Design review of a minibinder against an RND efflux pump membrane fusion protein

The chemical problem at this site is to cover two unlike surfaces with one small protein. On one side, loops and strands present hydrophobic side chains among exposed backbone groups, which need hydrogen-bond partners if water is displaced. On the other, a helix mixes charged residues with aliphatic and aromatic ones. The target is a bacterial RND efflux pump membrane fusion protein containing a barrel-sandwich domain, and the binder is a helical design of 78 residues.

Target sequence: MSLLRLSSILLCFSLAFAKEIKVYAIVEGQVKKVYVKEGDKVKVGNVLVEIDPTLYITRRESLSAELESQKLNLEKVERDFKRYEELFNRDLLSKSEYEDWKNRYERERSRYISLQAQVERINKLIEYCTLRAPTNGVIRKVLIREGSFVNGTMIPQTLLIMEER

Starting binder: SKEEKEYLKAYNKMQQAIKNGTAEEIVDAFTDAAKVYPSNYFNPMADELLFDIKEQKILDEKTIKKIKKNIKKVFEEQ

In silico complex, binder last:
Amino acid sequence: MSLLRLSSILLCFSLAFAKEIKVYAIVEGQVKKVYVKEGDKVKVGNVLVEIDPTLYITRRESLSAELESQKLNLEKVERDFKRYEELFNRDLLSKSEYEDWKNRYERERSRYISLQAQVERINKLIEYCTLRAPTNGVIRKVLIREGSFVNGTMIPQTLLIMEER
Amino acid sequence: SKEEKEYLKAYNKMQQAIKNGTAEEIVDAFTDAAKVYPSNYFNPMADELLFDIKEQKILDEKTIKKIKKNIKKVFEEQ
């Protein structure tokens, strides 16, 4: 193997630069636990930082109770609408009365769908409280500690820096 | 810092467009913000803002899908 070919191989390796990845806060809250320190090797999906999710969890409990109540309400209104739809189809209900019942059903269904979406949203916010490694790599800097207040709602706040491997 | 000012500028442009702008201005503001923000930060932020936009009926579903498509395209070109 000539010296030139060995030099070319080494040059190819030296052009493979490590990629820095900044891990940002997406939510606002206090850091509950930091699972890593500078120099740690991590794999994709490893937990790096946990922000206290308690306020989001309590909000989810409230929304879930409201969703369950609305589910029961929607089931009742749906049964009522199905009966009135049958009467309308048999010419036993005026068009105006039918439309009133249909509109009530559609309103309650829309309310139910909105509550489902709100629960899904809060589940995402809880998920964002647990920050995980996006790739395999090495932790280079940790910029926060347990008890730090973080706020990533408008500006990315860097919590740590890792090097992708 | 200069970087923080650029983020705030992009954020304020989106908020101004949502409050007072046309559908096209909102689309442009979100597309421009995607060019400024890191993708791993902006994707969830945009989802939250678009959820509120949908709930308040500021944009129709077609326009919201256009915004999501534009954001995805911007990040794929990086």

All structures and binding outcomes here are computed predictions, not measurements. Edits are always to the binder, and each variant is compared with the parent, the best design up to that point.

Variant 1. In this binder, Tyr11His with Tyr41Asp is predicted to reduce binding greatly. In the parent, Tyr11 on helix 1 rests against target Met154. Binder Tyr41, on helix 3, lies among target Tyr24, Gly152, Ile155 and Pro156 and hydrogen-bonds to the backbone of target Gly152, Met154 and Ile155. The variant cannot be placed reliably on the target, and this pair alone does not show which edit is responsible.

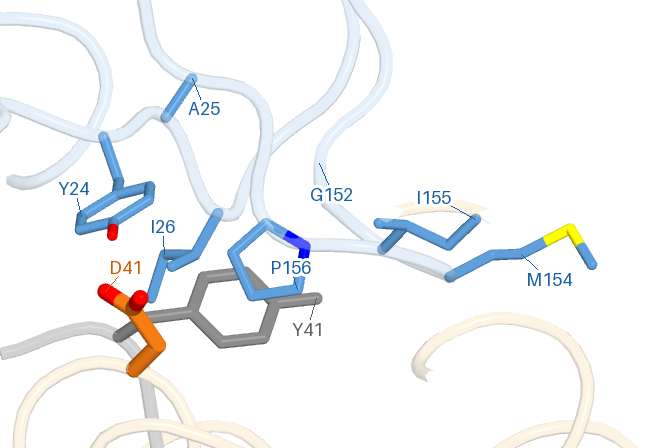
Tyr41Asp, with the old side chain in gray, the new one in orange, and target Tyr24, Ala25, Ile26, Gly152, Met154, Ile155 and Pro156 in blue. The close-ups each come from a single predicted structure, whose polar contacts are dashed; the text follows the consensus of the predictions, so the two can differ.

Variant 2. Taken alone, Tyr41Asp may well bind far less tightly than the parent, by prediction. Again no dependable complex emerges, so this edit is damaging enough without Tyr11His. Aspartate probably cannot replace the ring's packing or reach the same backbone groups, and it brings a charge into a largely nonpolar pocket.

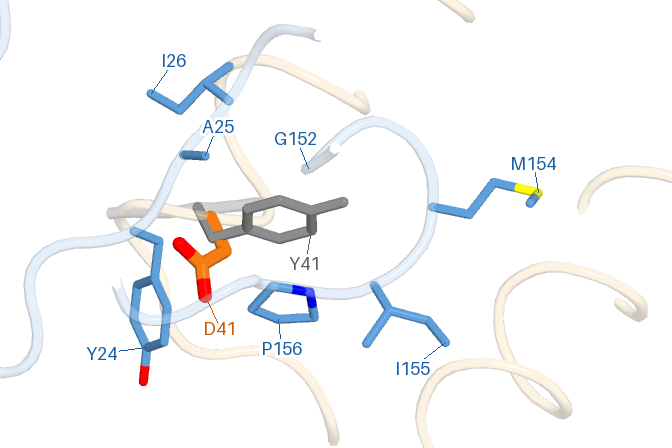
Tyr41Asp laid onto the parent's pose, with target Tyr24, Ala25, Ile26, Gly152, Met154, Ile155 and Pro156.

Variant 3. The Tyr37Val variant's modelled engagement with the target likely fades. Tyr37, in a binder loop, hydrogen-bonds to the backbone of target Met154 and leans on target Pro156. The variant's pose is uncertain, but valine is shorter and has no hydroxyl, so it plausibly gives up both interactions.

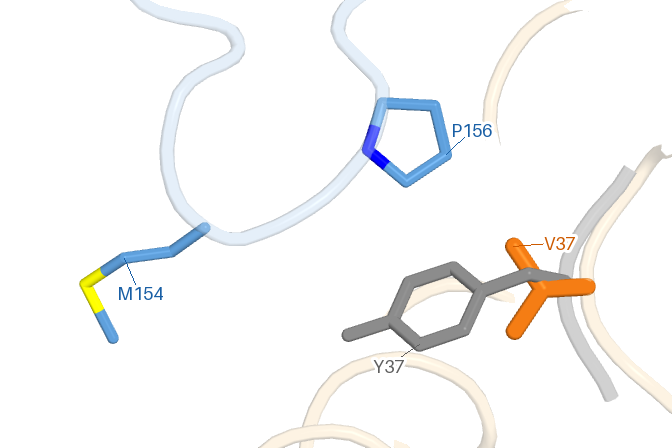
Tyr37Val beside target Met154 and Pro156.

Variant 4. Where Asn40Phe and Phe51Asp are made, predicted affinity drops steeply. On the parent's helix 3, Asn40 hydrogen-bonds to the backbone of target Lys22 and touches target Tyr24, while Phe51 covers Ala117, Gln118 and Arg121 of the target helix. With two distant patches altered and no trustworthy pose, the loss cannot be assigned to either edit.

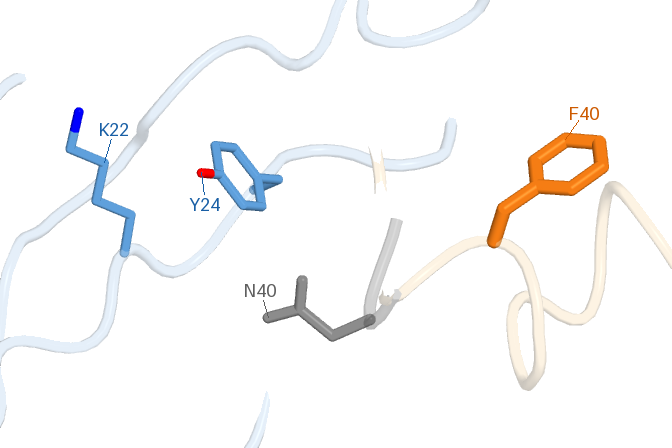
Asn40Phe laid onto the parent's pose, with target Lys22 and Tyr24.

Variant 5. Set against the parent, Met45Tyr is judged equivalent in computed binding. The methionine on helix 3 contacts target Met154, whereas the tyrosine meets target Thr153 and hydrogen-bonds to its backbone. Binder Tyr41 meanwhile loses its bonds to the backbone of target Met154 and Ile155, so gain and loss may cancel. The starting design remains the parent.

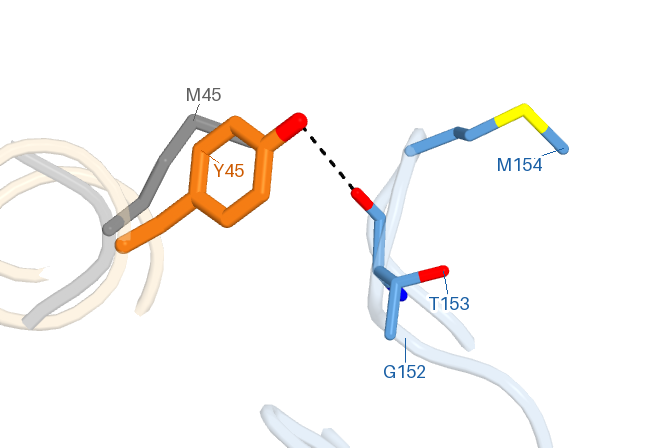
Met45Tyr beside target Gly152, Thr153 and Met154.

Variant 6. In this binder, Pro44Lys with Asp52Arg boosts predicted binding. Binder Lys44 keeps the proline's contacts with target Ile26 and Tyr128, and binder Phe51 shifts from target Gln118 to Glu120. At binder position 52, a salt bridge to target Arg121 gives way to neighbouring positive charges, so the contacts do not explain the gain. Removing a proline may steady helix 3, though neither edit is tested alone. Both are carried forward.

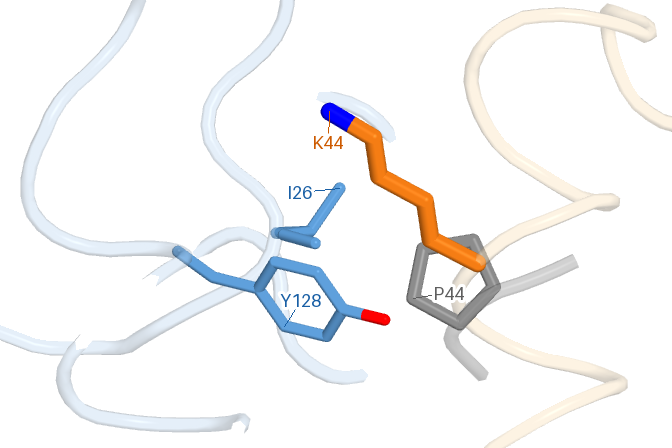
Pro44Lys beside target Ile26 and Tyr128.

Variant 7. Taken alone, Tyr11Val is expected to bind less tightly than the parent. Valine only grazes target Met154, which the tyrosine rests against, and binder Glu4 loses contact with target Ile155. Helix 1 seems to need a longer side chain here to reach the target loop.

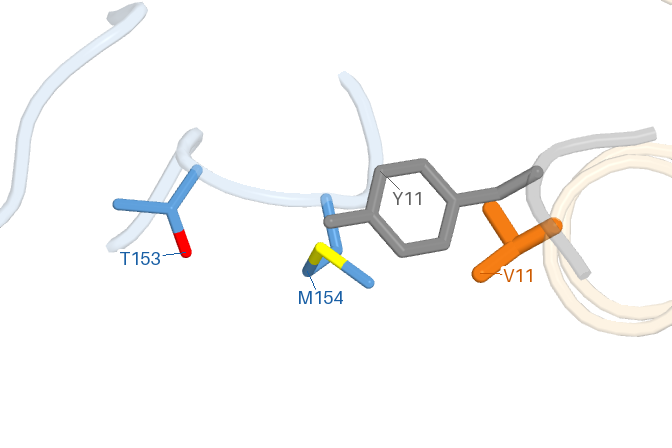
Tyr11Val beside target Thr153 and Met154.

Variant 8. With Tyr11Phe and Phe51Gln, modelled engagement likely fades sharply. The first edit removes a hydroxyl from the ring beside target Met154. The second puts an amide where a ring covers target Ala117, Glu120 and Arg121. No reliable pose is available to explain the loss or divide it between them.

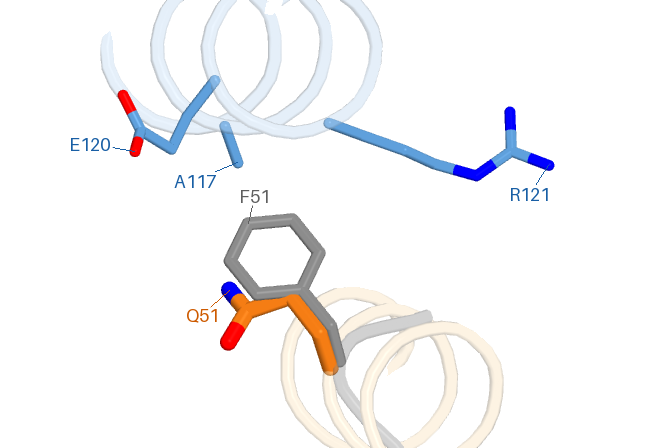
Phe51Gln laid onto the parent's pose, with target Ala117, Glu120 and Arg121.

Variant 9. Where Leu8Ile is made, predicted affinity climbs. Both isomers reach from helix 1 to target Met154 and Ile155, so a change of partners is not the explanation. Branching nearer the backbone may simply fit this hydrophobic surface more closely. Ile8 joins the parent.

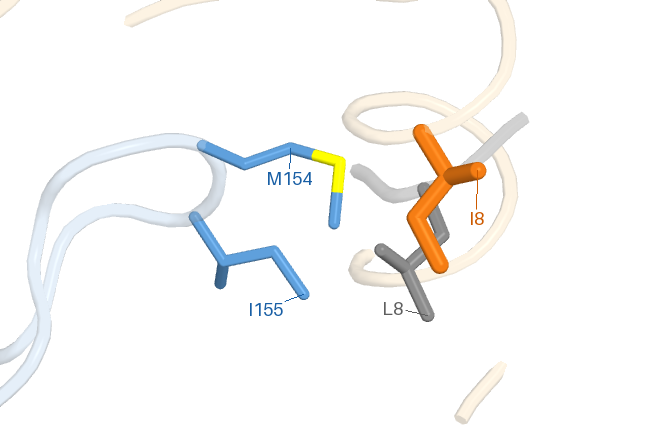
Leu8Ile beside target Met154 and Ile155.

Variant 10. Compared with the parent, Ile8Met with Asn40Ile is judged far worse in computed binding. Binder Met8 keeps target Ile155 but loses Met154. Binder Ile40 finds no lasting partner, forfeiting the asparagine's contacts with target Lys22 and Tyr24. Either loss could matter, and new hydrogen bonds from binder Tyr41 and Glu55 apparently do not compensate.

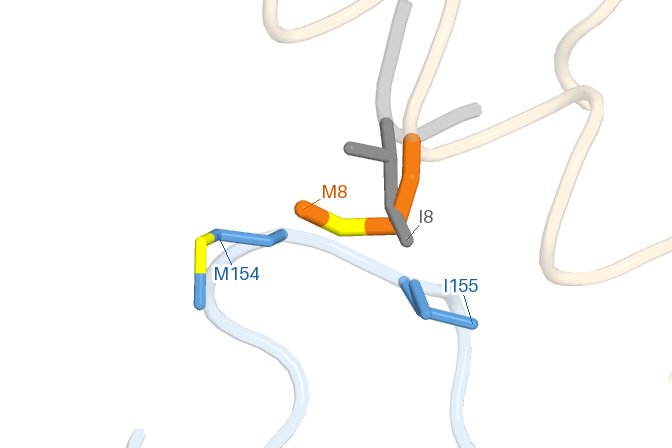
Ile8Met beside target Met154 and Ile155.

Variant 11. In this binder, Asn40Gln reduces predicted binding. Glutamine retains the amide, yet it leaves the target's Lys22 backbone and Tyr24 ring and merely brushes target Pro134. The extra methylene probably makes it too long for a spot that suits a compact residue.

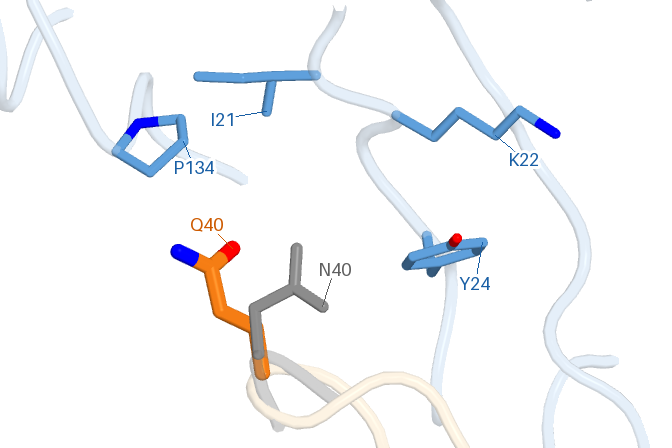
Asn40Gln with target Ile21, Lys22, Tyr24 and Pro134.

Variant 12. On its own, Glu48Leu may well bind more tightly than the parent, according to the prediction. The glutamate on helix 3 forms a salt bridge with target Arg121 and touches target Leu125. Leucine instead settles against target Lys124, Leu125 and Tyr128, while binder Lys54 and Lys57 gain contacts with target Ala117 and Ser110, respectively. Burying this nonpolar patch is probably worth more than the ion pair. Leu48 is carried forward.

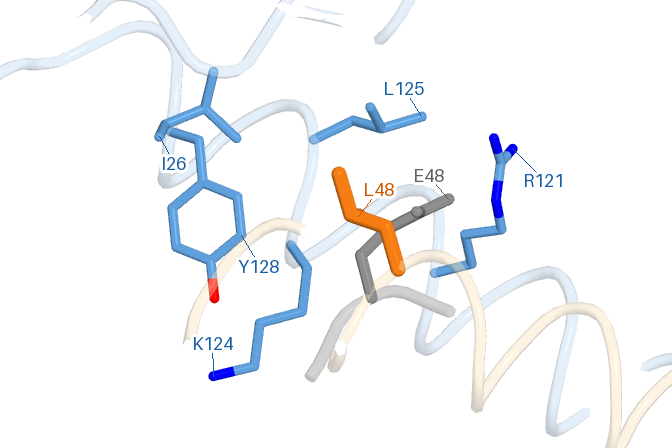
Glu48Leu with target Ile26, Arg121, Lys124, Leu125 and Tyr128.

Variant 13. The Lys54Leu variant's modelled engagement likely remains steady. Late in helix 3, leucine keeps the lysine's contact with target Ala117 but cannot form its salt bridge to target Glu120. Binder Met45 also parts from target Met154. The salt bridge appears to contribute little, and the parent is unchanged.

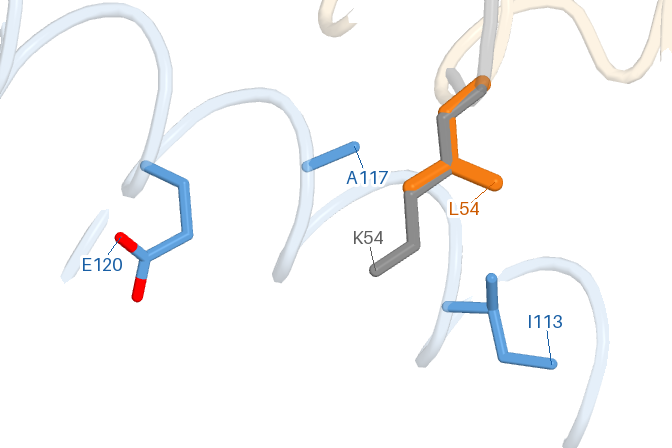
Lys54Leu with target Ile113, Ala117 and Glu120.

Variant 14. Where Lys54Met is made, predicted affinity is preserved. Methionine lacks the bridge to target Glu120 and hardly reaches target Ala117, which suggests that little depends on this peripheral position. The parent keeps Lys54.

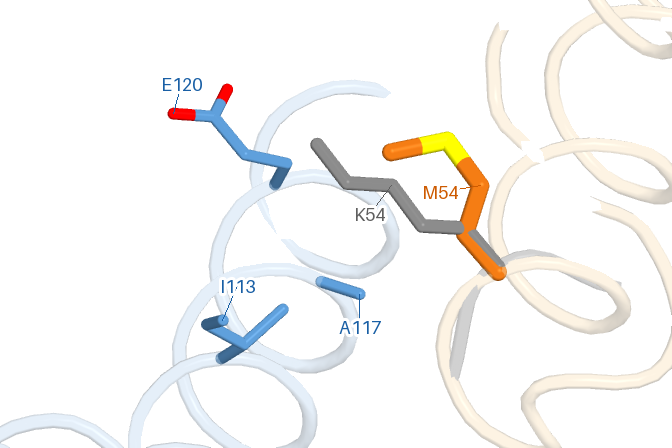
Lys54Met with target Ile113, Ala117 and Glu120.

Variant 15. Against the parent, Tyr37Trp is judged far worse in computed binding. Tryptophan loses the hydrogen bond to the target's Met154 backbone and the contact with its Pro156. Binder Ile8 also separates from target Met154 and Ile155, and binder Pro38 from target Pro156, although binder Tyr41 gains target Ile155. The larger ring seems to disturb the fit around the whole target loop.

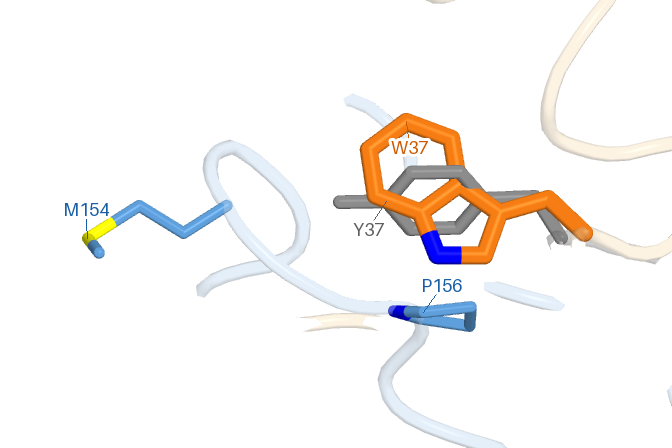
Tyr37Trp beside target Met154 and Pro156.

Variant 16. In this binder, Tyr37Ile with Arg52Leu greatly reduces predicted binding. Isoleucine cannot supply the tyrosine's hydrogen bond to target Met154, while leucine removes a positive charge next to target Arg121. The complex has no dependable pose. Earlier results at binder position 37 make Tyr37Ile the likelier cause, but the edits are not separated.

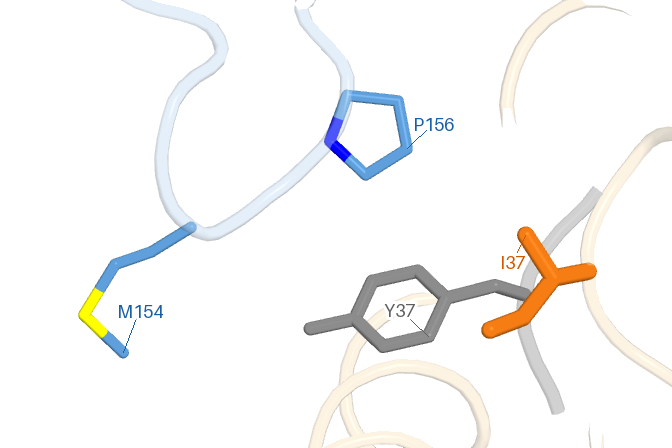
Tyr37Ile beside target Met154 and Pro156.

Variant 17. Taken alone, Phe51Lys is expected to bind about as tightly as the parent. The ring lies across target Glu120, Arg121 and Lys124, and lysine keeps the first and last of these, presumably through its long carbon chain. Binder Lys54, Glu55 and Lys57 lose contacts with target Ala117, Ser114 and Ser110, respectively, at no evident net cost. The parent keeps Phe51.

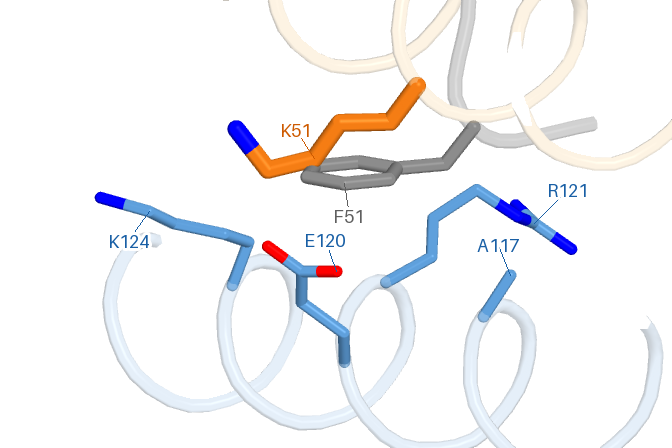
Phe51Lys with target Ala117, Glu120, Arg121 and Lys124.

Variant 18. With Gln15Met and Asn40Val, modelled engagement likely holds steady. Position 15 on binder helix 1 has no persistent target contact before or after. Binder Val40 loses the hydrogen bond to target Lys22 but stays against target Tyr24, unlike glutamine or isoleucine. Compact packing may therefore matter more than that bond, though compensation by Gln15Met cannot be excluded. Neither edit is kept.

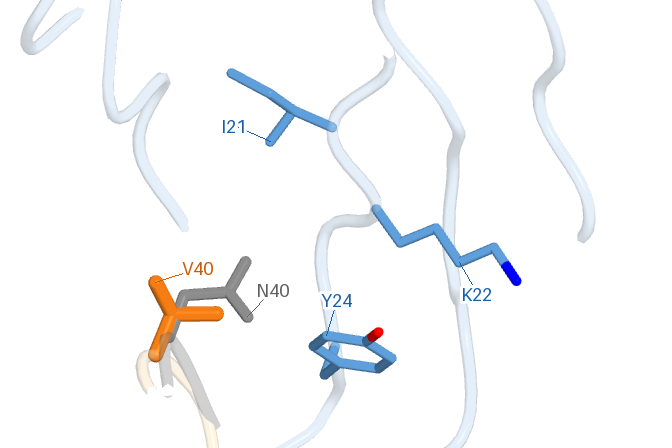
Asn40Val with target Ile21, Lys22 and Tyr24.

The best design overall is variant 12, which carries Leu8Ile, Pro44Lys, Glu48Leu and Asp52Arg. It is predicted to bind far better than the starting design, and its interface is modelled with confidence.

Final binder: SKEEKEYIKAYNKMQQAIKNGTAEEIVDAFTDAAKVYPSNYFNKMADLLLFRIKEQKILDEKTIKKIKKNIKKVFEEQ

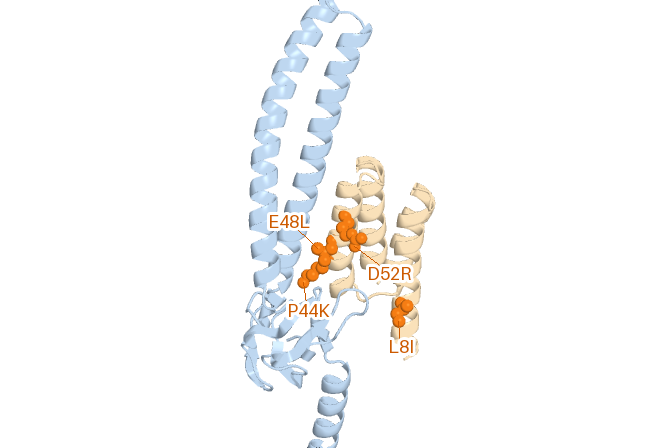
The whole final complex, with the target in pale blue, the binder in pale orange and the side chains that differ from the start as orange spheres.

The predictions favor a binder that closely encloses the target loop from Gly152 to Pro156 and the adjacent target Tyr24. Binder Tyr37 and Tyr41 carry this part of the interface, each combining ring packing with hydrogen bonding to the target backbone. In support, the binder does best with isoleucine at 8, a large residue such as tyrosine at 11, and a compact one at 40, either asparagine or possibly valine.

Along the target helix, the predictions favor leucine at binder position 48, against target Lys124, Leu125 and Tyr128. Binder Lys44 and Arg52 are supported only as a pair. There is latitude at binder positions 45 and 54, and 51 accepts lysine, although aspartate and glutamine there appear only in pairs that fare badly. The changes to avoid are aspartate at 41, a smaller aliphatic or bulkier aromatic residue at 37, valine at 11, and a longer side chain at 40.